Target sequence (a DUF3189 family protein): MIYHWEGKDAVAPIAAAIHLGYFPPSVKTGKELAFLLRQQLPFRKGVGQREVGTILQLGQGRKGETVFILAVGRKPDLVLKTIKKMLPLLDEDPTNYLFINCKAYLNRNNPMEVKARPRLCGWYNAIGQLVDQVQRNL

Starting binder sequence (a 71-residue minibinder): SSERDKKRAELAEKAFARIRPYIEKGDVSTERLKKVFNDVAKDFPGLKDRKTWAEVMVNFIQSYVKNKEAV

Computed backbone of the complex, before any changes:
């Protein structure tokens, strides 16, 4: 299970943290959100443009699924298609991998929040809704 | 299924065929992988940002190998 995003913000790291049970699925206040973001995320790394393409294995979900994050940059098409074509060559079964486009989900469901600061509760709660939808389809 | 998808599959296959011996030896240095991916990218003139693609693929292979070693 691969949550992918551009890599600059904490969207996919937060999604993985919620999926793995380290973070709550929603927040009620900006103070609660700020408190969570001050906690050291075990998966939070500053992913600059030089680290695009990095895949991190972050843990195992409750149904035994492995959870990854993948930074794909601003032009994800070639990166994703190359990676999907390479998986069989690395003896991986690509049908065992679910690619979750965090950016597209947030754009469709929270267009103002994608352009807003990451400290907004709506932004966090949209990530939680994405994770809930992903886990319900497992 | 598109002509673009066929070329991307060829790109991945050529890159993997050239990096496979190094992965098997555990020799996945940045310098070696950059050379392989840059050389493969030269065969694909429609690839507008070859250097960036090569850097991305180096990052992917190194992190993939690291994930396997952590098990």
């Amino acid at each position: 299970m691969i949550y992918h995003w551009e890599g600059k913000d904490a969207v996919a790291p937060i999604a993985a943290a919620i999926h793995l049970g380290y973070f709550p699925p929603s927040v009620k206040t900006g103070k609660e959100l700020a408190f969570l973001l001050r906690q050291q995320l075990p998966f939070r790394k500053g992913v600059g443009q030089r680290e695009v393409g990095t895949i991190l294995q972050l843990g195992q979900g409750r149904k035994g699924e492995t959870v990854f994050i993948l930074a794909v940059g601003r032009k994800p098409d070639l990166v994703l298609k190359t990676i999907k074509k390479m998986l069989p060559l690395l003896d991986e079964d690509p049908t065992n991998y679910l690619f979750i486009n965090c950016k597209a989900y947030l754009n469709r469901n929270n267009p103002m929040e994608v352009k807003a600061r990451p400290r907004l509760c709506g932004w966090y709660n949209a990530i939680g809704q994405l994770v809930d939808q992903v886990q319900r389809n497992l | 299924s598109s002509e673009r998808d066929k070329k991307r599959a060829e790109l991945a296959e050529k890159a993997f065929a050239r990096i496979r011996p190094y992965i098997e030896k555990g020799d996945v240095s940045t310098e070696r992988l950059k050379k392989v991916f840059n050389d493969v990218a030269k065969d694909f003139p429609g690839l507008k940002d070859r250097k960036t693609w090569a850097e991305v693929m180096v990052n992917f292979i190194q992190s993939y190998v690291k994930n396997k070693e952590a098990v």

The site on the target comprised a largely hydrophobic helical surface from Leu78 to Leu90, the nearby Glu92, and a loop and strand from Glu51 to Gln57. The starting binder laid helix 3 across both regions, while helix 1 met the helical surface. All structures and changes in binding described here were computed, not measured. Each candidate was made from, and compared with, the best design at that point, called the template.

## Candidate 1: S63R

Introducing S63R gave much looser predicted binding. Ser63, in binder helix 3, had rested against target Thr54 and Ile55 and hydrogen-bonded to the Ile55 backbone. Arginine also reached target Leu56, but the hydrogen bond was lost, as was the one from binder Asn67 to Ile55. A small polar side chain probably suited this strand better. Ser63 was kept.

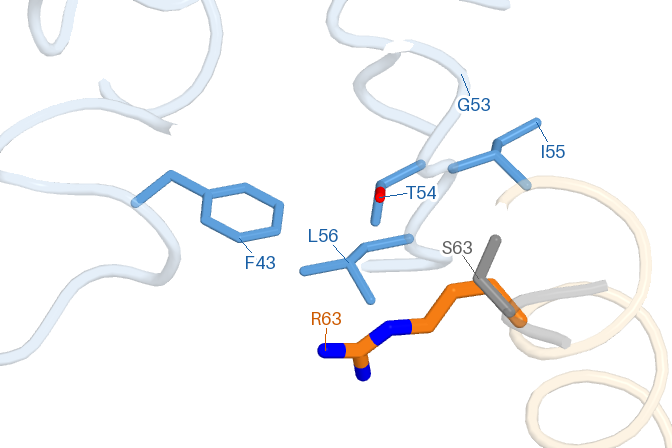
S63R beside target Thr54, Ile55 and Leu56, with the old side chain in gray, the new one in orange and target residues in blue. These views use one predicted model apiece and draw its polar contacts as dashes; the discussion ignores those that don't recur across predictions.

## Candidate 2: A12W

With A12W in the binder, the modelled complex was about as stable as before. This helix 1 position exchanged its contact with target Lys85 for one with Thr82, while binder Trp53 lost its hydrogen bond to that threonine. The gains and losses may have cancelled, and the template was unchanged.

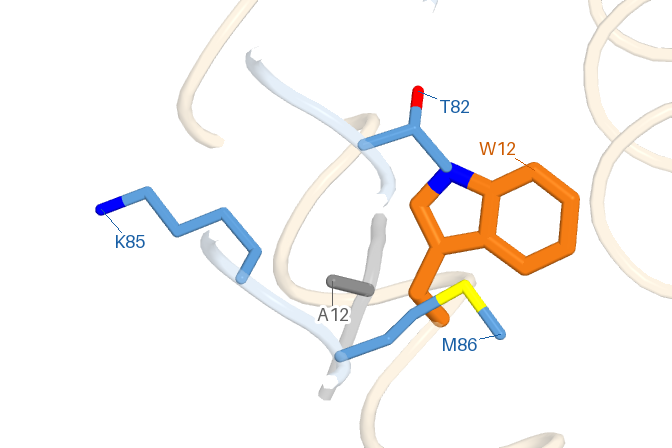
A12W with target Thr82, Lys85 and Met86.

## Candidate 3: N59L

For predicted binding, N59L was strongly detrimental. Asn59, in binder helix 3, had touched target Glu51 and Gly53 and hydrogen-bonded to the Val52 backbone. The leucine could not be placed reliably, so its contacts were unknown. Its side chain cannot form that bond, which may explain the loss. Asn59 stayed.

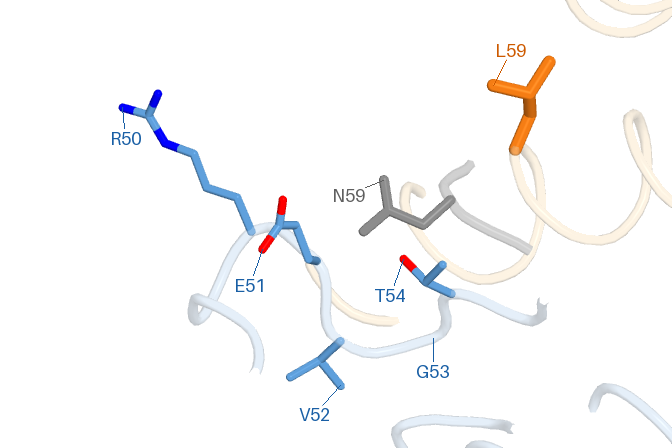
N59L with target Glu51, Val52 and Gly53.

## Candidate 4: V71Q

Introducing V71Q tightened predicted binding. Val71, in the loop at the binder's C-terminus, had made no consistent contact with the target. Glutamine formed a hydrogen bond to target Gln57, so its longer, polar side chain probably helped by extending the interface along the strand. V71Q was carried into the template.

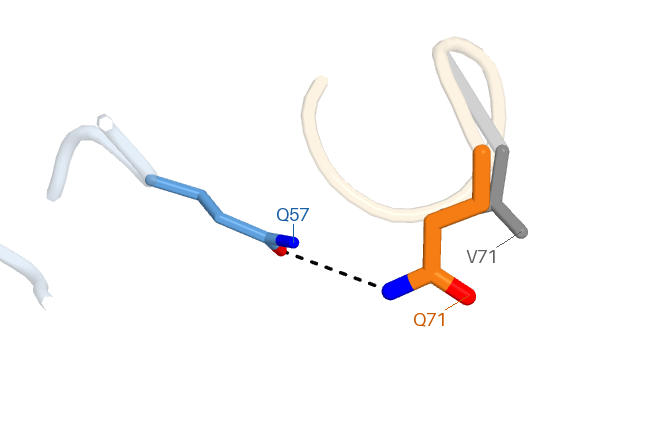
V71Q with target Gln57.

## Candidate 5: F60W

Once the binder acquired F60W, the complex was predicted to be about equally stable. At this helix 3 position, either ring nestled among target Ile55, Ile83, Met86, Leu87 and Leu90, and the backbone hydrogen-bonded to that of target Gly53. The patch apparently tolerated a larger aromatic group.

Elsewhere, binder Arg20 lost a salt bridge to target Asp91, binder Met57 left target Met86, and binder Asn67 lost its bond to the target Gln57 backbone. The template kept Phe60.

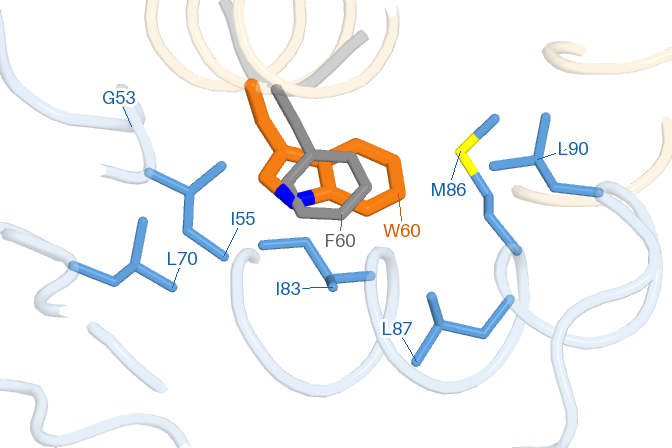
F60W among target Ile55, Ile83, Met86, Leu87 and Leu90.

## Candidate 6: I61L

I61L was detrimental to computed binding. Ile61, in binder helix 3, had only grazed target Met86. Leucine lay against both Met86 and Leu90, but binder Phe16 lost its own contact with target Leu90. The differently branched side chain may have displaced a useful neighbour, and the edit was dropped.

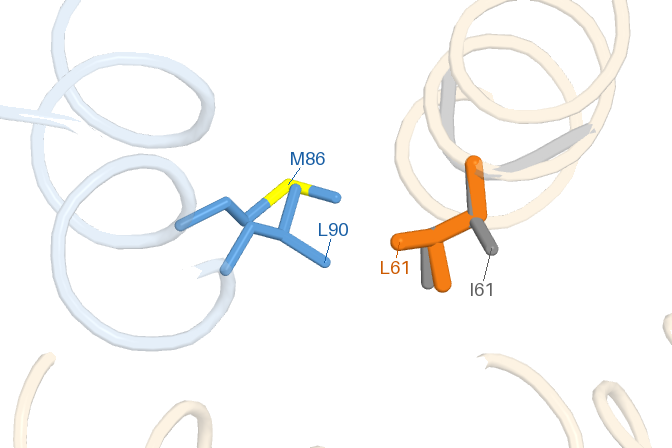
I61L with target Met86 and Leu90.

## Candidate 7: W53I

When W53I was introduced, modelled binding became tighter. Trp53, in binder helix 3, had covered target Leu78 and Thr82 and hydrogen-bonded to the latter. Isoleucine kept only the Leu78 contact.

Binder Arg32 now met target Leu89 and bonded to the Pro88 backbone, and binder Val36 reached target Lys85. Meanwhile binder Arg8 drew away from target Leu78, and binder Phe16 from target Leu89 and Leu90. The smaller side chain may have let the binder settle differently, though no single contact explained the gain. W53I joined V71Q in the template.

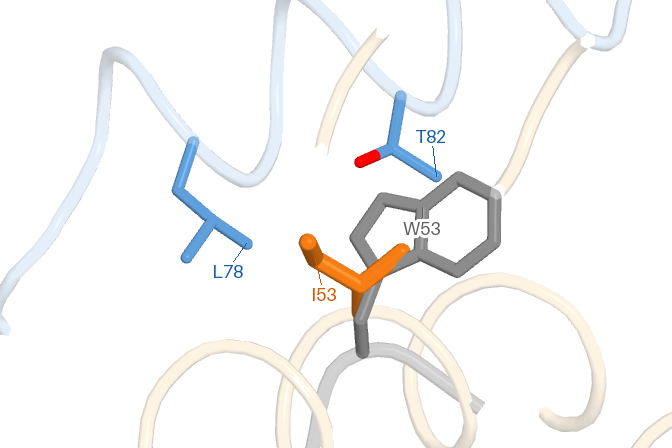
W53I with target Leu78 and Thr82.

## Candidate 8: F60D

With F60D, the predicted complex was far less stable. Binder Phe60 had sat among target Ile55, Ile83, Met86, Leu87 and Leu90, whereas aspartate made only glancing contacts there. The binder shifted, losing its Arg32 and Val36 contacts, although its Arg8 returned to target Leu78 and its Phe16 to target Leu89. Since tryptophan had been tolerated, the likely problem was a short, charged group in a patch suited to hydrophobic bulk. Phe60 was retained.

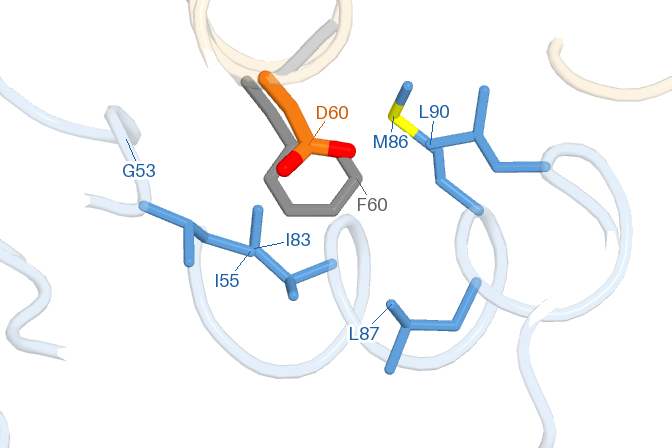
F60D among target Ile55, Ile83, Met86, Leu87 and Leu90.

## Candidate 9: M57R

For binding to the target, M57R was predicted to be beneficial. Met57, in binder helix 3, had touched target Met86. Arginine kept that contact and added Thr82, and as it formed no salt bridge with the target, its reach may have mattered more than its charge.

Binder Asp5 gained a salt bridge to target Lys81, and binder Phe16 regained target Leu89 and Leu90, while the binder's Arg32 and Val36 contacts disappeared. M57R was added to the template.

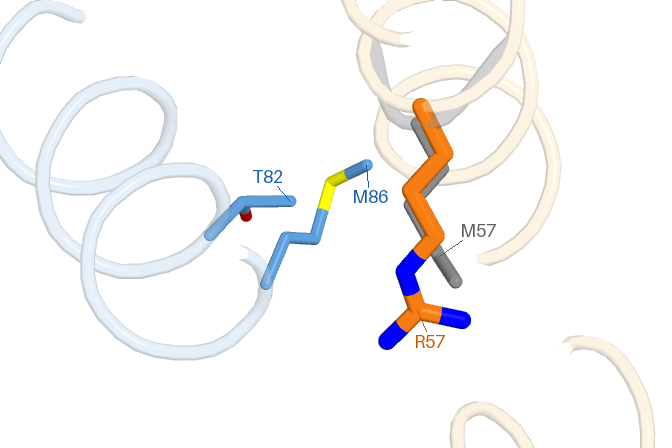
M57R with target Thr82 and Met86.

## Candidate 10: R8I

Introducing R8I greatly loosened predicted binding. At this position in binder helix 1, arginine and isoleucine both merely brushed target Leu78, so the contacts did not explain the result. Arg8 stayed.

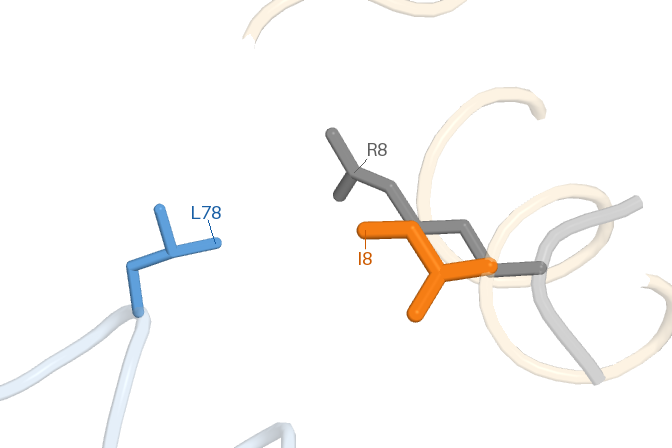
R8I with target Leu78.

## Candidate 11: T52L

A binder carrying T52L formed a much less stable modelled complex. Thr52, in binder helix 3, had lightly touched target Leu78, whereas leucine leaned on target Lys75. That new contact did not account for the loss, and the template kept threonine.

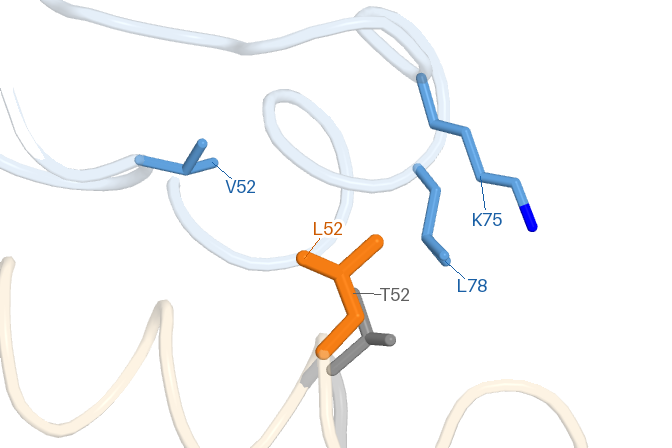
T52L with target Val52, Lys75 and Leu78.

## Candidate 12: D49S

D49S was highly detrimental to predicted binding. Asp49, in the binder loop before helix 3, had rested on target Leu78, but serine found no lasting partner. Binder Asp5 also lost its salt bridge to target Lys81, and binder Val56 lost target Thr82 and Ile83. The aspartate may therefore have helped position the surrounding interface, and it was kept.

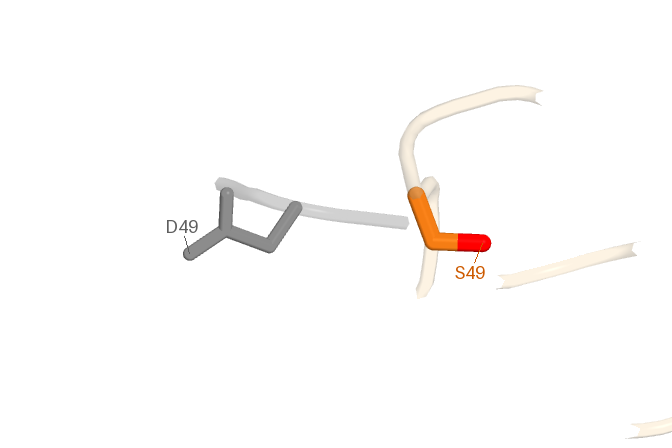
D49S, with the old binder laid onto the new pose and no target residue near enough to draw.

## Candidate 13: V56Y

When V56Y was introduced, computed binding became much looser. Val56, in binder helix 3, had fitted among target Val52, Val79, Thr82 and Ile83. Tyrosine gave up Thr82 and Ile83 and met target Leu78, which binder Asp49 no longer touched. The ring was probably too large for the space that valine occupied. The edit was dropped.

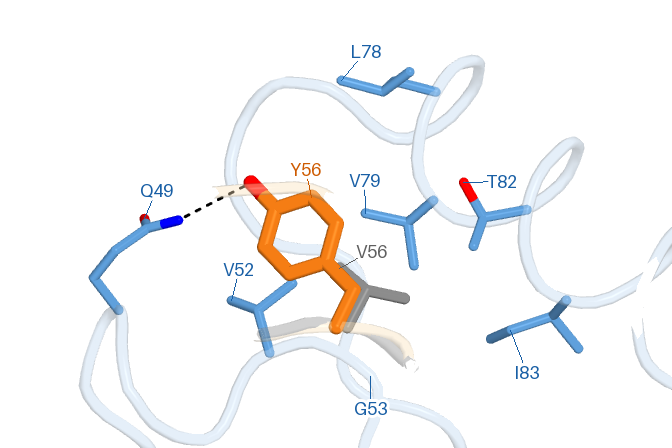
V56Y among target Val52, Leu78, Val79, Thr82 and Ile83.

## Candidate 14: E55P

With E55P in the binder, the complex was predicted to be far less stable. Both side chains only skimmed target Val52, but binder Asp49 lost target Leu78 and binder Val56 lost target Thr82. Proline lacks the backbone amide hydrogen that helices use for bonding, so it plausibly distorted helix 3. Glu55 was retained.

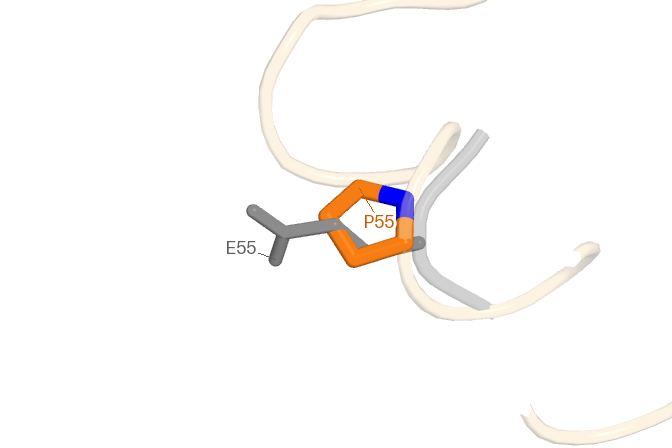
E55P, with no target residue near enough to draw.

## Candidate 15: F16D

For modelled binding, F16D was strongly detrimental. Phe16, in binder helix 1, had spanned target Met86, Leu89 and Leu90, of which aspartate kept only Leu89. The links from binder Asp5 to target Lys81, binder Arg20 to the target Leu89 backbone, and binder Val56 to target Ile83 also went. A carboxylate was probably a poor match for this nonpolar surface. Phe16 stayed.

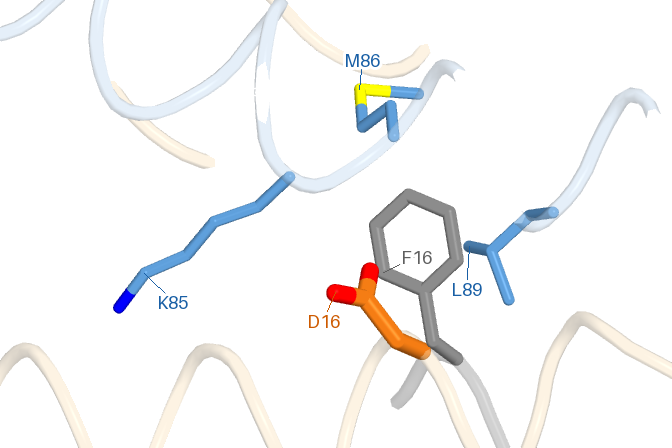
F16D with target Lys85, Met86 and Leu89, the old binder laid onto the new pose.

## Candidate 16: R20V

Introducing R20V led to much looser predicted binding. Arg20, in binder helix 1, had hydrogen-bonded to the backbone of target Leu89. Valine, short and without a side-chain donor, made no persistent target contact, which probably contributed to the loss. The template was unchanged.

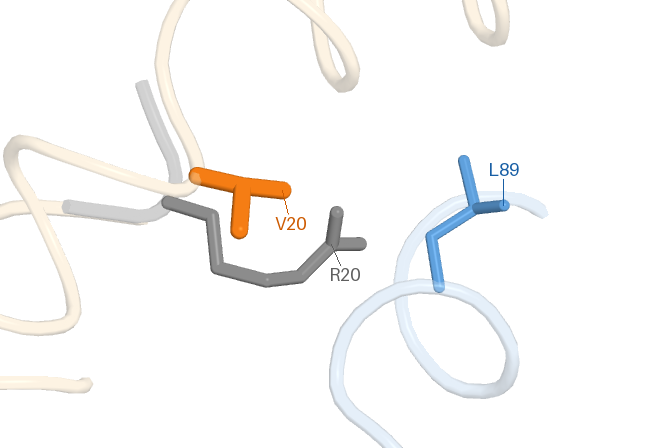
R20V with target Leu89.

## The resulting design and the target's preferences

The best design combined W53I, M57R and V71Q. It was predicted to bind far better than the starting binder, and its interface was modelled with confidence.

Final binder sequence: SSERDKKRAELAEKAFARIRPYIEKGDVSTERLKKVFNDVAKDFPGLKDRKTIAEVRVNFIQSYVKNKEAQ

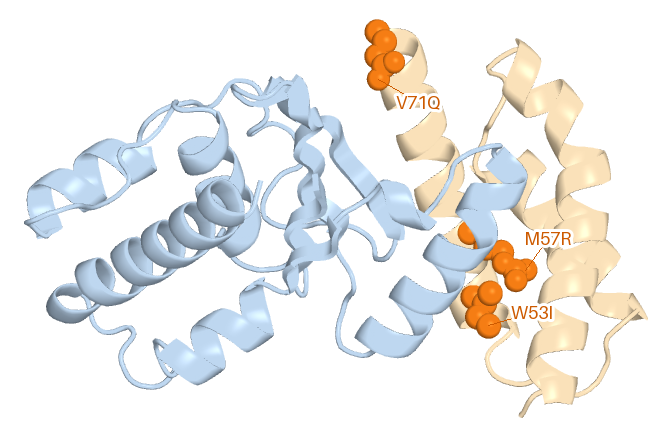
The whole final complex, with the target in pale blue, the binder in pale orange and the W53I, M57R and V71Q side chains as orange spheres.

Against the target's hydrophobic surface, the predictions favored aromatic residues at binder positions 16 and 60, where tryptophan at 60 offered no advantage over phenylalanine. Nearby they favored a compact valine at 56, isoleucine at 53 and 61, and a long arginine at 57.

Along the target's loop and strand, the favored design used polar side chains: binder Asn59, Ser63 and Asn67 bonded to the target backbone, and binder Gln71 to target Gln57. At the margins, binder Tyr64 and Lys68 engaged target Glu92, binder Asp5 paired with target Lys81, and binder Arg20 reached the target Leu89 backbone.

The predictions disfavored aspartate at binder positions 16 and 60, a bulky ring at 56, proline within helix 3, and replacing the hydrogen-bonding side chains at 20, 59 and 63. They also favored keeping binder Arg8, Asp49 and Thr52, even though these residues had little direct contact with the target.